Side-chain replacements in a minibinder against E2 family protein E

The target is bacterial E2 family protein E.

Target sequence: MSLLPRQDRRYLDGRGITVREVIEGGKKGVILTGITLPKGKYQVAQADILILLPPSYPEVAPDMFYAVPHLKLLAGQREPRCTQARQAFDGQNWQRWSRHNNQWRPGTDGIWTMLKRVEEALEVAAWSYAGIWVMV

Starting binder sequence: KKKLSKKDKEILKEFAKISKALEIIYDEAESLEGIDPKLSKEYYILEFDGEIKMVKAQKAFLKKNGYSDPEDVARRQ

The predicted pose of the binder on its target:
Amino acid sequence: MSLLPRQDRRYLDGRGITVREVIEGGKKGVILTGITLPKGKYQVAQADILILLPPSYPEVAPDMFYAVPHLKLLAGQREPRCTQARQAFDGQNWQRWSRHNNQWRPGTDGIWTMLKRVEEALEVAAWSYAGIWVMV
Amino acid sequence: KKKLSKKDKEILKEFAKISKALEIIYDEAESLEGIDPKLSKEYYILEFDGEIKMVKAQKAFLKKNGYSDPEDVARRQ
């Protein structure tokens, strides 16, 4: 059976997103394959996104998300701030993005919520906001 | 490519100060993960919300004053 509620699967199907479900070492992961990245911002146009599901998902929010390949900003040719940690999973070494949602509504929120937050994180990320001013 | 005025440079330095404060909050969140997971998560949430608001404010400031977006300039290099 799927690790995801029916509403999550309908959402992903409606977006045309291929999902792989992996259980490894007591961890439940969903991998969203080929997520389109902001145009011209990263060294690649697409990435796989891993979301680890807590035991009580969807009542409890997932913590963070993870990316493969490790994403680098074309601006500065460096990884974004707060993406240096790594997580081994599914035979790959994933780049951890330490971003969380500040609101979670059990019964309402799900993978759609997480993906919206992933997309926002990818949009706003920088390697150092202090360093940006040198370039202006 | 519009050159920065002295006043606008000072405003951008305030954004840089906010960025450093967010970086400290994030480092603290990371160090708390194995000690106080609830507080760690609260700090991560605070950092991420702050990052979003700061980036939106910074981009709005640049656009309003006719400055190039640093991301666009860096991508051309």
């Amino acid at each position: 059976m799927s690790l995801l509620p029916r509403q999550d699967r309908r959402y992903l199907d409606g977006r045309g997103i291929t999902v792989r479900e992996v259980i490894e070492g007591g961890k439940k992961g969903v991998i969203l394959t080929g997520i389109t990245l902001p145009k011209g911002k990263y060294q690649v146009a697409q990435a796989d996104i891993l979301i680890l599901l807590p035991p009580s998902y969807p009542e409890v929010a997932p913590d963070m998300f993870y990316a493969v390949p490790h994403l680098k900003l074309l601006a500065g040719q460096r990884e974004p701030r707060c993406t240096q940690a790594r997580q081994a999973f599914d035979g790959q070494n994933w780049q951890r993005w330490s971003r969380h949602n500040n609101q979670w509504r059990p019964g309402t929120d799900g993978i759609w919520t997480m993906l919206k937050r992933v997309e926002e994180a990818l949009e706003v990320a920088a390697w150092s906001y202090a360093g940006i001013w040198v370039m202006v | 490519k519009k050159k920065l005025s002295k006043k606008d440079k000072e405003i951008l330095k305030e954004f840089a100060k906010i960025s450093k404060a967010l970086e400290i909050i994030y480092d603290e969140a990371e160090s708390l993960e194995g000690i106080d997971p609830k507080l760690s998560k609260e700090y991560y949430i605070l950092e991420f919300d702050g990052e979003i608001k700061m980036v939106k404010a910074q981009k709005a400031f640049l656009k309003k004053n006719g400055y190039s977006d640093p991301e666009d300039v860096a991508r051309r290099q």

Every structure and every change in binding described here is predicted by computation, not measured.

1. What does E51L do to the starting design, our first template? Binder Glu51, in helix 2, forms a salt bridge with target Arg99 and rests against target Val124. Prediction: computed binding goes down, and the template stays. The variant cannot be placed reliably, but leucine has no charge, so losing the salt bridge is a likely cause.

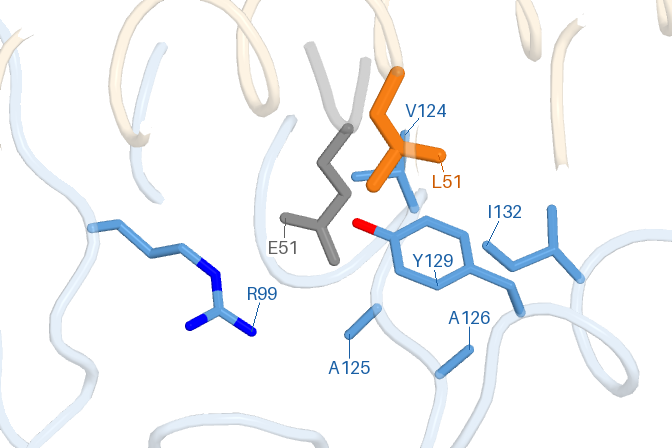
E51L, with the old side chain gray, the new one orange and target residues, including Arg99 and Val124, blue. Each close-up shows one of several predicted models, with close polar atoms joined by dashes; the text counts only contacts that most of the models share.

2. How does E23G fare in helix 1? Binder Glu23 lies against target Arg81 and pairs with its charge. Prediction: computed binding is about the same, so Glu23 remains. Glycine only grazes Arg81, which suggests that the glutamate's pairing brings little net benefit in this template.

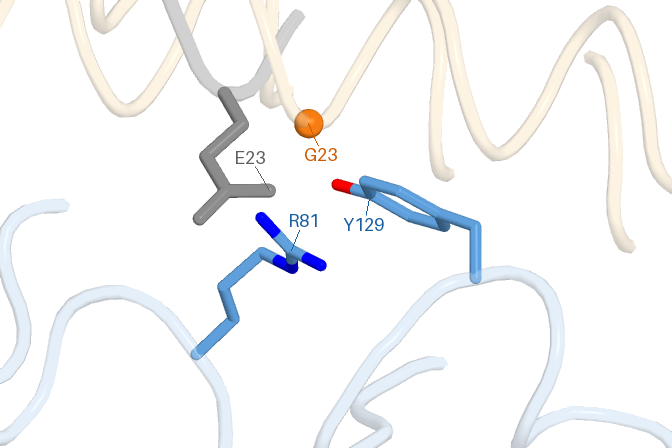
E23G beside target Arg81 and Tyr129.

3. What follows when F48E exchanges a ring for an acid? Binder Phe48, in helix 2, sits against target Arg99, Arg117 and Ala121. Prediction: computed binding goes down, and the replacement is dropped. No dependable pose emerges. Although the arginines are positive, their carbon stems and the alanine probably suit a broad nonpolar ring better than a carboxylate.

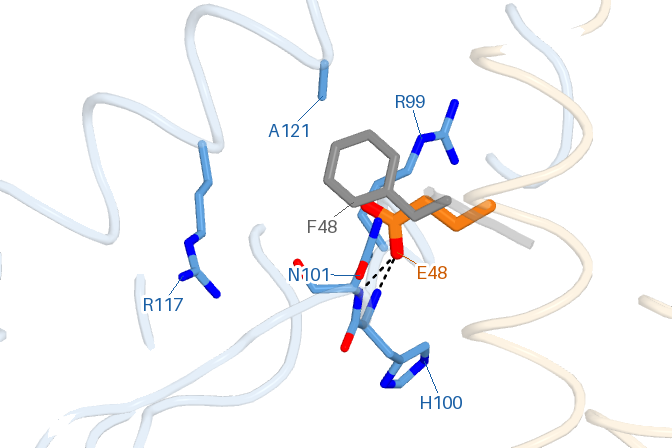
F48E among target Arg99, Arg117 and Ala121.

4. What about E33L, where binder Glu33 in helix 1 makes a salt bridge with target Arg96? Prediction: computed binding goes down sharply, and the template keeps its glutamate. The new contacts are uncertain, but leucine cannot pair with arginine, so this bridge may be an important anchor.

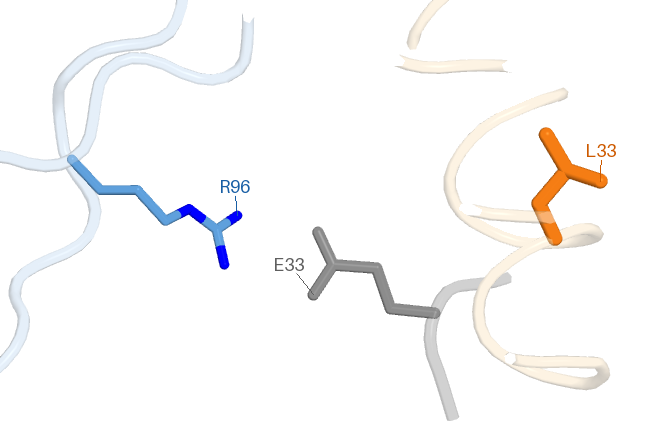
E33L near target Arg96, with the variant laid onto the earlier design's pose.

5. How does the target respond to I45N? Binder Ile45, in helix 2, touches target loop residues His100 and Asn102. Prediction: down goes computed binding, and Ile45 stays. The variant's placement is unresolved. Polar neighbors need not call for a polar partner, and the histidine ring plausibly prefers isoleucine's hydrocarbon surface.

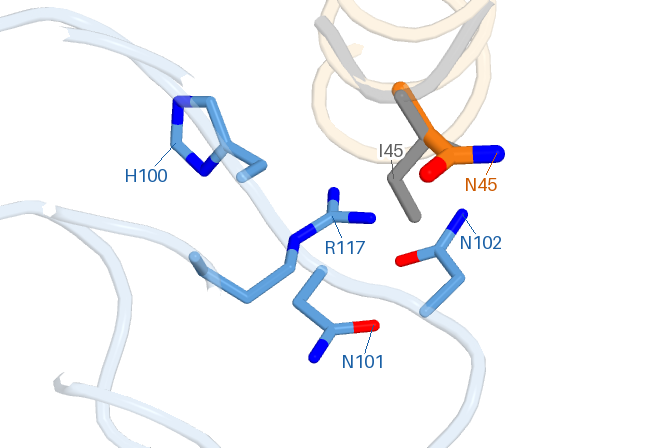
I45N beside target His100 and Asn102.

6. What does the same exchange do farther along helix 2, as I52N? Binder Ile52 leans on target Glu120. Prediction: computed binding goes down here too, leaving the template unchanged. Without a trustworthy pose the reason is tentative, but asparagine offers less nonpolar surface and is generally less comfortable in a helix.

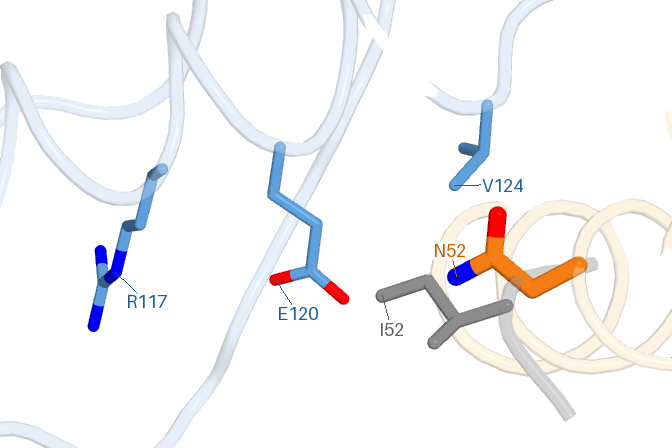
I52N with target Arg117, Glu120 and Val124.

7. What if E51F puts an aromatic ring where binder Glu51 meets target Arg99 and Val124? Prediction: this round sends computed binding down, and Glu51 is retained. The complex is again poorly defined. Since both leucine and phenylalanine fall short, the missing negative charge is the simplest explanation.

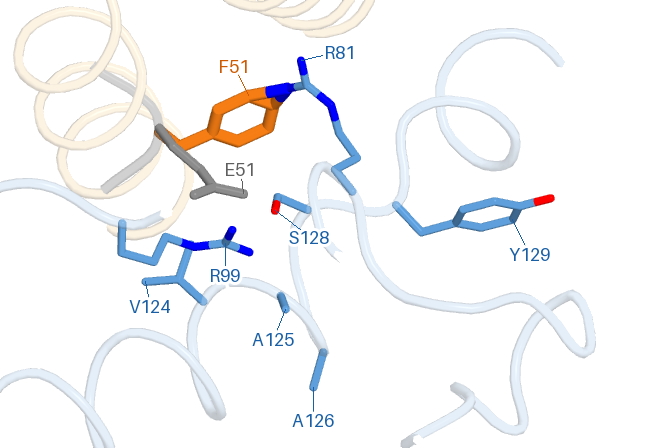
E51F with target Arg81, Arg99 and Val124.

8. How do two aromatics compare in Y44W? Binder Tyr44, in helix 2, hydrogen-bonds to target Arg96 and contacts target Ser98 and His100. Prediction: with tryptophan, computed binding goes down, so tyrosine stays. No reliable arrangement is found; the larger ring may fit poorly, or the hydroxyl may be missed.

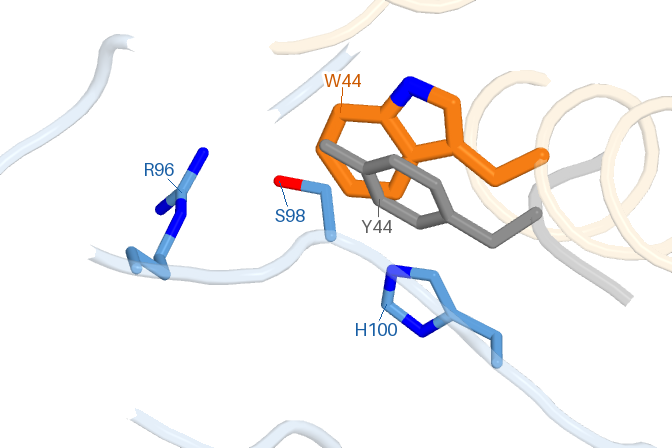
Y44W near target Arg96, Ser98 and His100.

9. What happens when Y26A trims a ring to a methyl group? Binder Tyr26, in helix 1, presses against target Cys82. Prediction: computed binding goes up, and this variant becomes the template. Ala26 only brushes target Arg81 and Cys82, while binder Tyr44 now reaches Cys82. Removing bulk may let this target loop settle against helix 2.

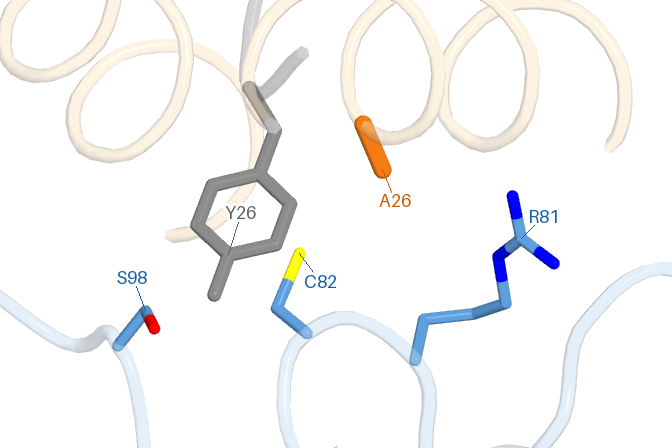
Y26A beside target Arg81, Cys82 and Ser98.

10. What does a longer amide, I45Q, do where binder Ile45 touches target His100 and Asn102? Prediction: computed binding goes down, and the replacement is set aside. Glutamine still touches both residues, and binder Pro70 gains contact with target Met135. Together with I45N, this suggests that nonpolar character matters here beyond simply reaching the target.

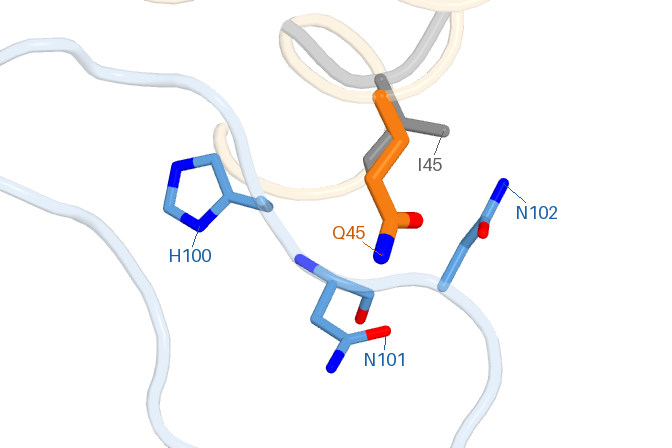
I45Q next to target His100, Asn101 and Asn102.

11. Does L4A make a difference? Binder Leu4, in a loop near the start of the chain, contacts target Val136. Prediction: computed binding hardly moves, and Leu4 is kept. Alanine has no lasting target contact, and binder Gln58 leaves target Trp133. Meanwhile binder Ala26 and Glu51 engage target Arg81, and binder Pro70 meets target Met135, so gains and losses may cancel.

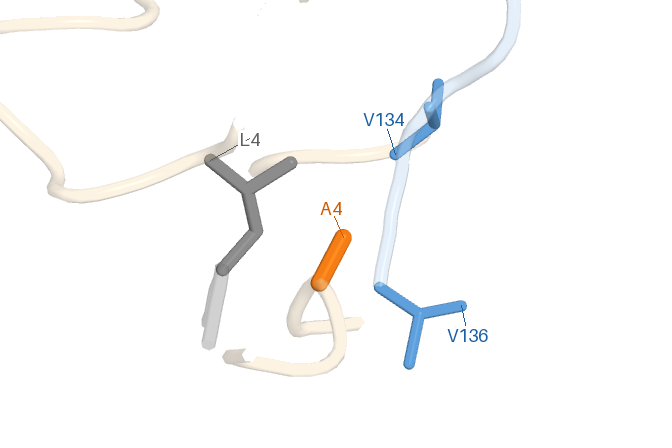
L4A near target Val134 and Val136.

12. What should we expect from M54I? In the current template, binder Met54 in helix 2 has no persistent contact with the target. Prediction: computed binding stays roughly level, and the template stands. Isoleucine finds no regular partner either, which may explain the indifference, although binder Glu51 gains a salt bridge with target Arg81.

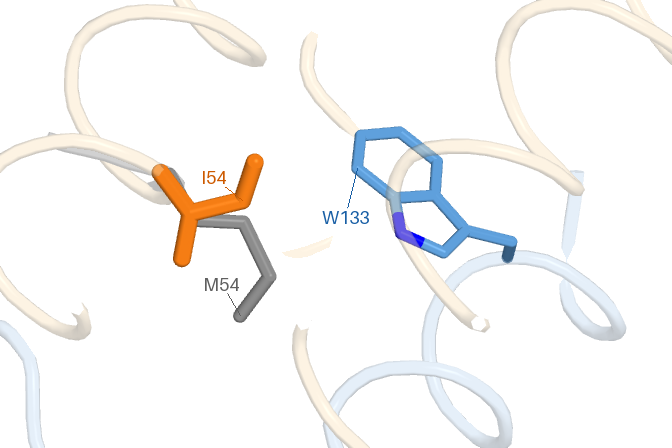
M54I with target Trp133.

13. What comes of shortening an acid by one carbon with E23D? Binder Glu23 now lies against target Arg81 and hydrogen-bonds to target Ser128. Prediction: computed binding goes up, and Asp23 joins Ala26 in the template. Aspartate forms a salt bridge with Arg81, binder Leu22 and Ala26 close against that arginine, and binder Glu30 meets target Gln84. Glutamate was dispensable in round 2, so the shorter acid probably places its charge more usefully.

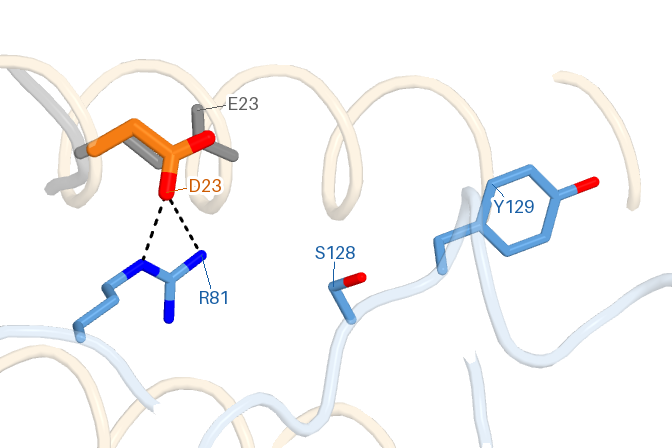
E23D beside target Arg81, Ser128 and Tyr129.

14. How does K41R, one base for another, turn out? Binder Lys41, in helix 2, rests on target His100. Prediction: there is little change in computed binding, and lysine remains. Arginine keeps that contact, hydrogen-bonds to His100 and the backbone of target Asn101, and forms a salt bridge with target Asp63. Elsewhere, binder Glu71 loses its packing against the target's own Lys41. The contacts do not clearly explain why the added bonds bring no gain.

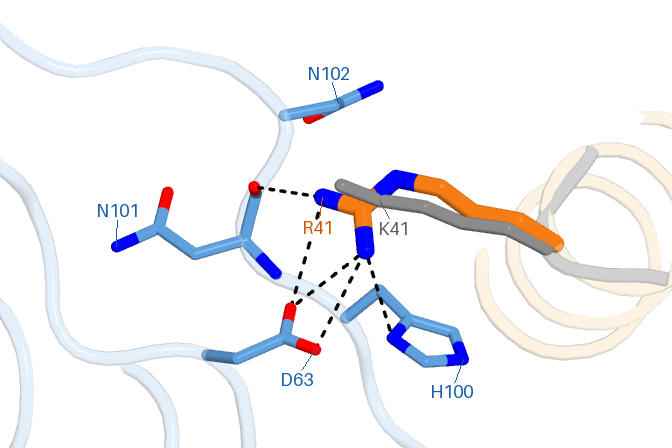
Binder K41R with target Asp63, His100 and Asn101.

15. What is the effect of E30F, where binder Glu30 in helix 1 lies against target Gln84? Prediction: computed binding holds about steady, so the replacement is not carried forward. Phenylalanine touches the same glutamine, suggesting that this spot accepts quite different side chains.

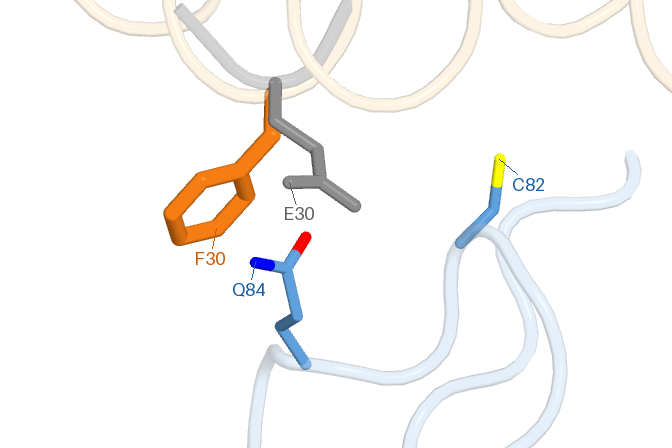
E30F near target Cys82 and Gln84.

16. What does L12F do where binder Leu12, in helix 1, meets target Trp133? Prediction: computed binding goes up, and Phe12 enters the template. The ring contacts both Trp133 and target Val136, and the binder shifts position. Binder Leu62 reaches target Trp127, and binder Glu30 hydrogen-bonds to the backbone of target Cys82. Binder Glu51 gives up contacts with target Ala125 and Ala126, and binder Glu71 its packing against target Lys41. The larger ring probably covers the nonpolar patch better, though the shift may also contribute.

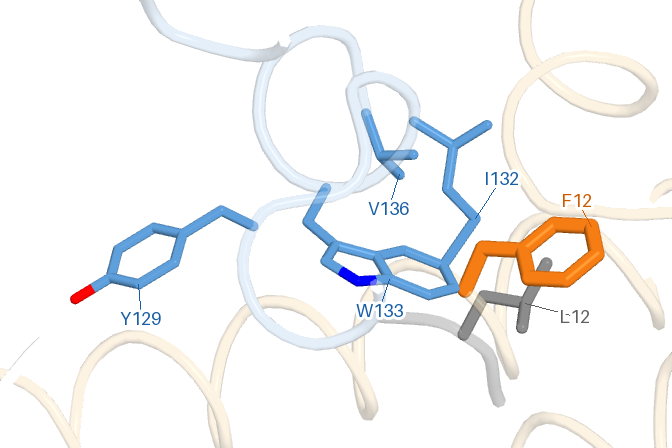
L12F with target Ile132, Trp133 and Val136.

The best design overall carries Y26A, E23D and L12F, and its computed binding is far above that of the start.

Final binder sequence: KKKLSKKDKEIFKEFAKISKALDIIADEAESLEGIDPKLSKEYYILEFDGEIKMVKAQKAFLKKNGYSDPEDVARRQ

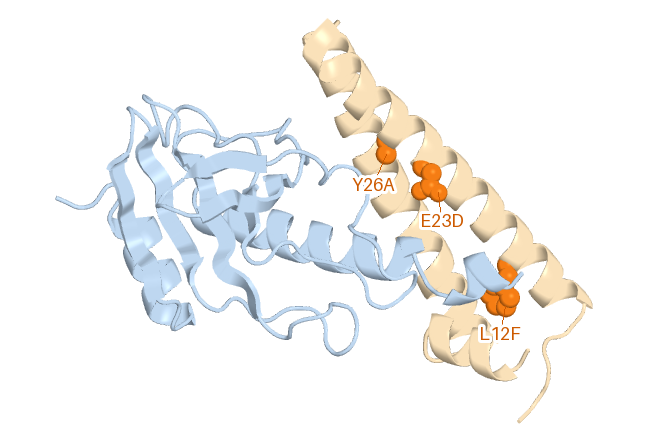
The whole final complex, with the target pale blue, the binder pale orange and the side chains changed by L12F, E23D and Y26A as orange spheres.

What, then, does this target want from a binder? The predictions favor well-placed acids facing its arginines: binder Glu33 at target Arg96, binder Glu51 at target Arg99 and Arg81, and the short binder Asp23 at target Arg81.

They also favor nonpolar and aromatic surface along helix 2. In the final model, binder Tyr44 and Ile45 cover target His100, while binder Phe48 and Ile52 lie along the target helix bearing Glu120, Ala121 and Val124. In helix 1, they prefer phenylalanine at position 12 against target Trp133 and Val136, and a small alanine at position 26 beside target Arg81.

On the binder, the predictions argue against hydrophobic replacements for Glu51 and especially Glu33, amides at 45, asparagine at 52, glutamate at 48 and tryptophan at 44. The replacements tried at binder positions 4, 30, 41 and 54 leave computed binding about the same, even where they add contacts.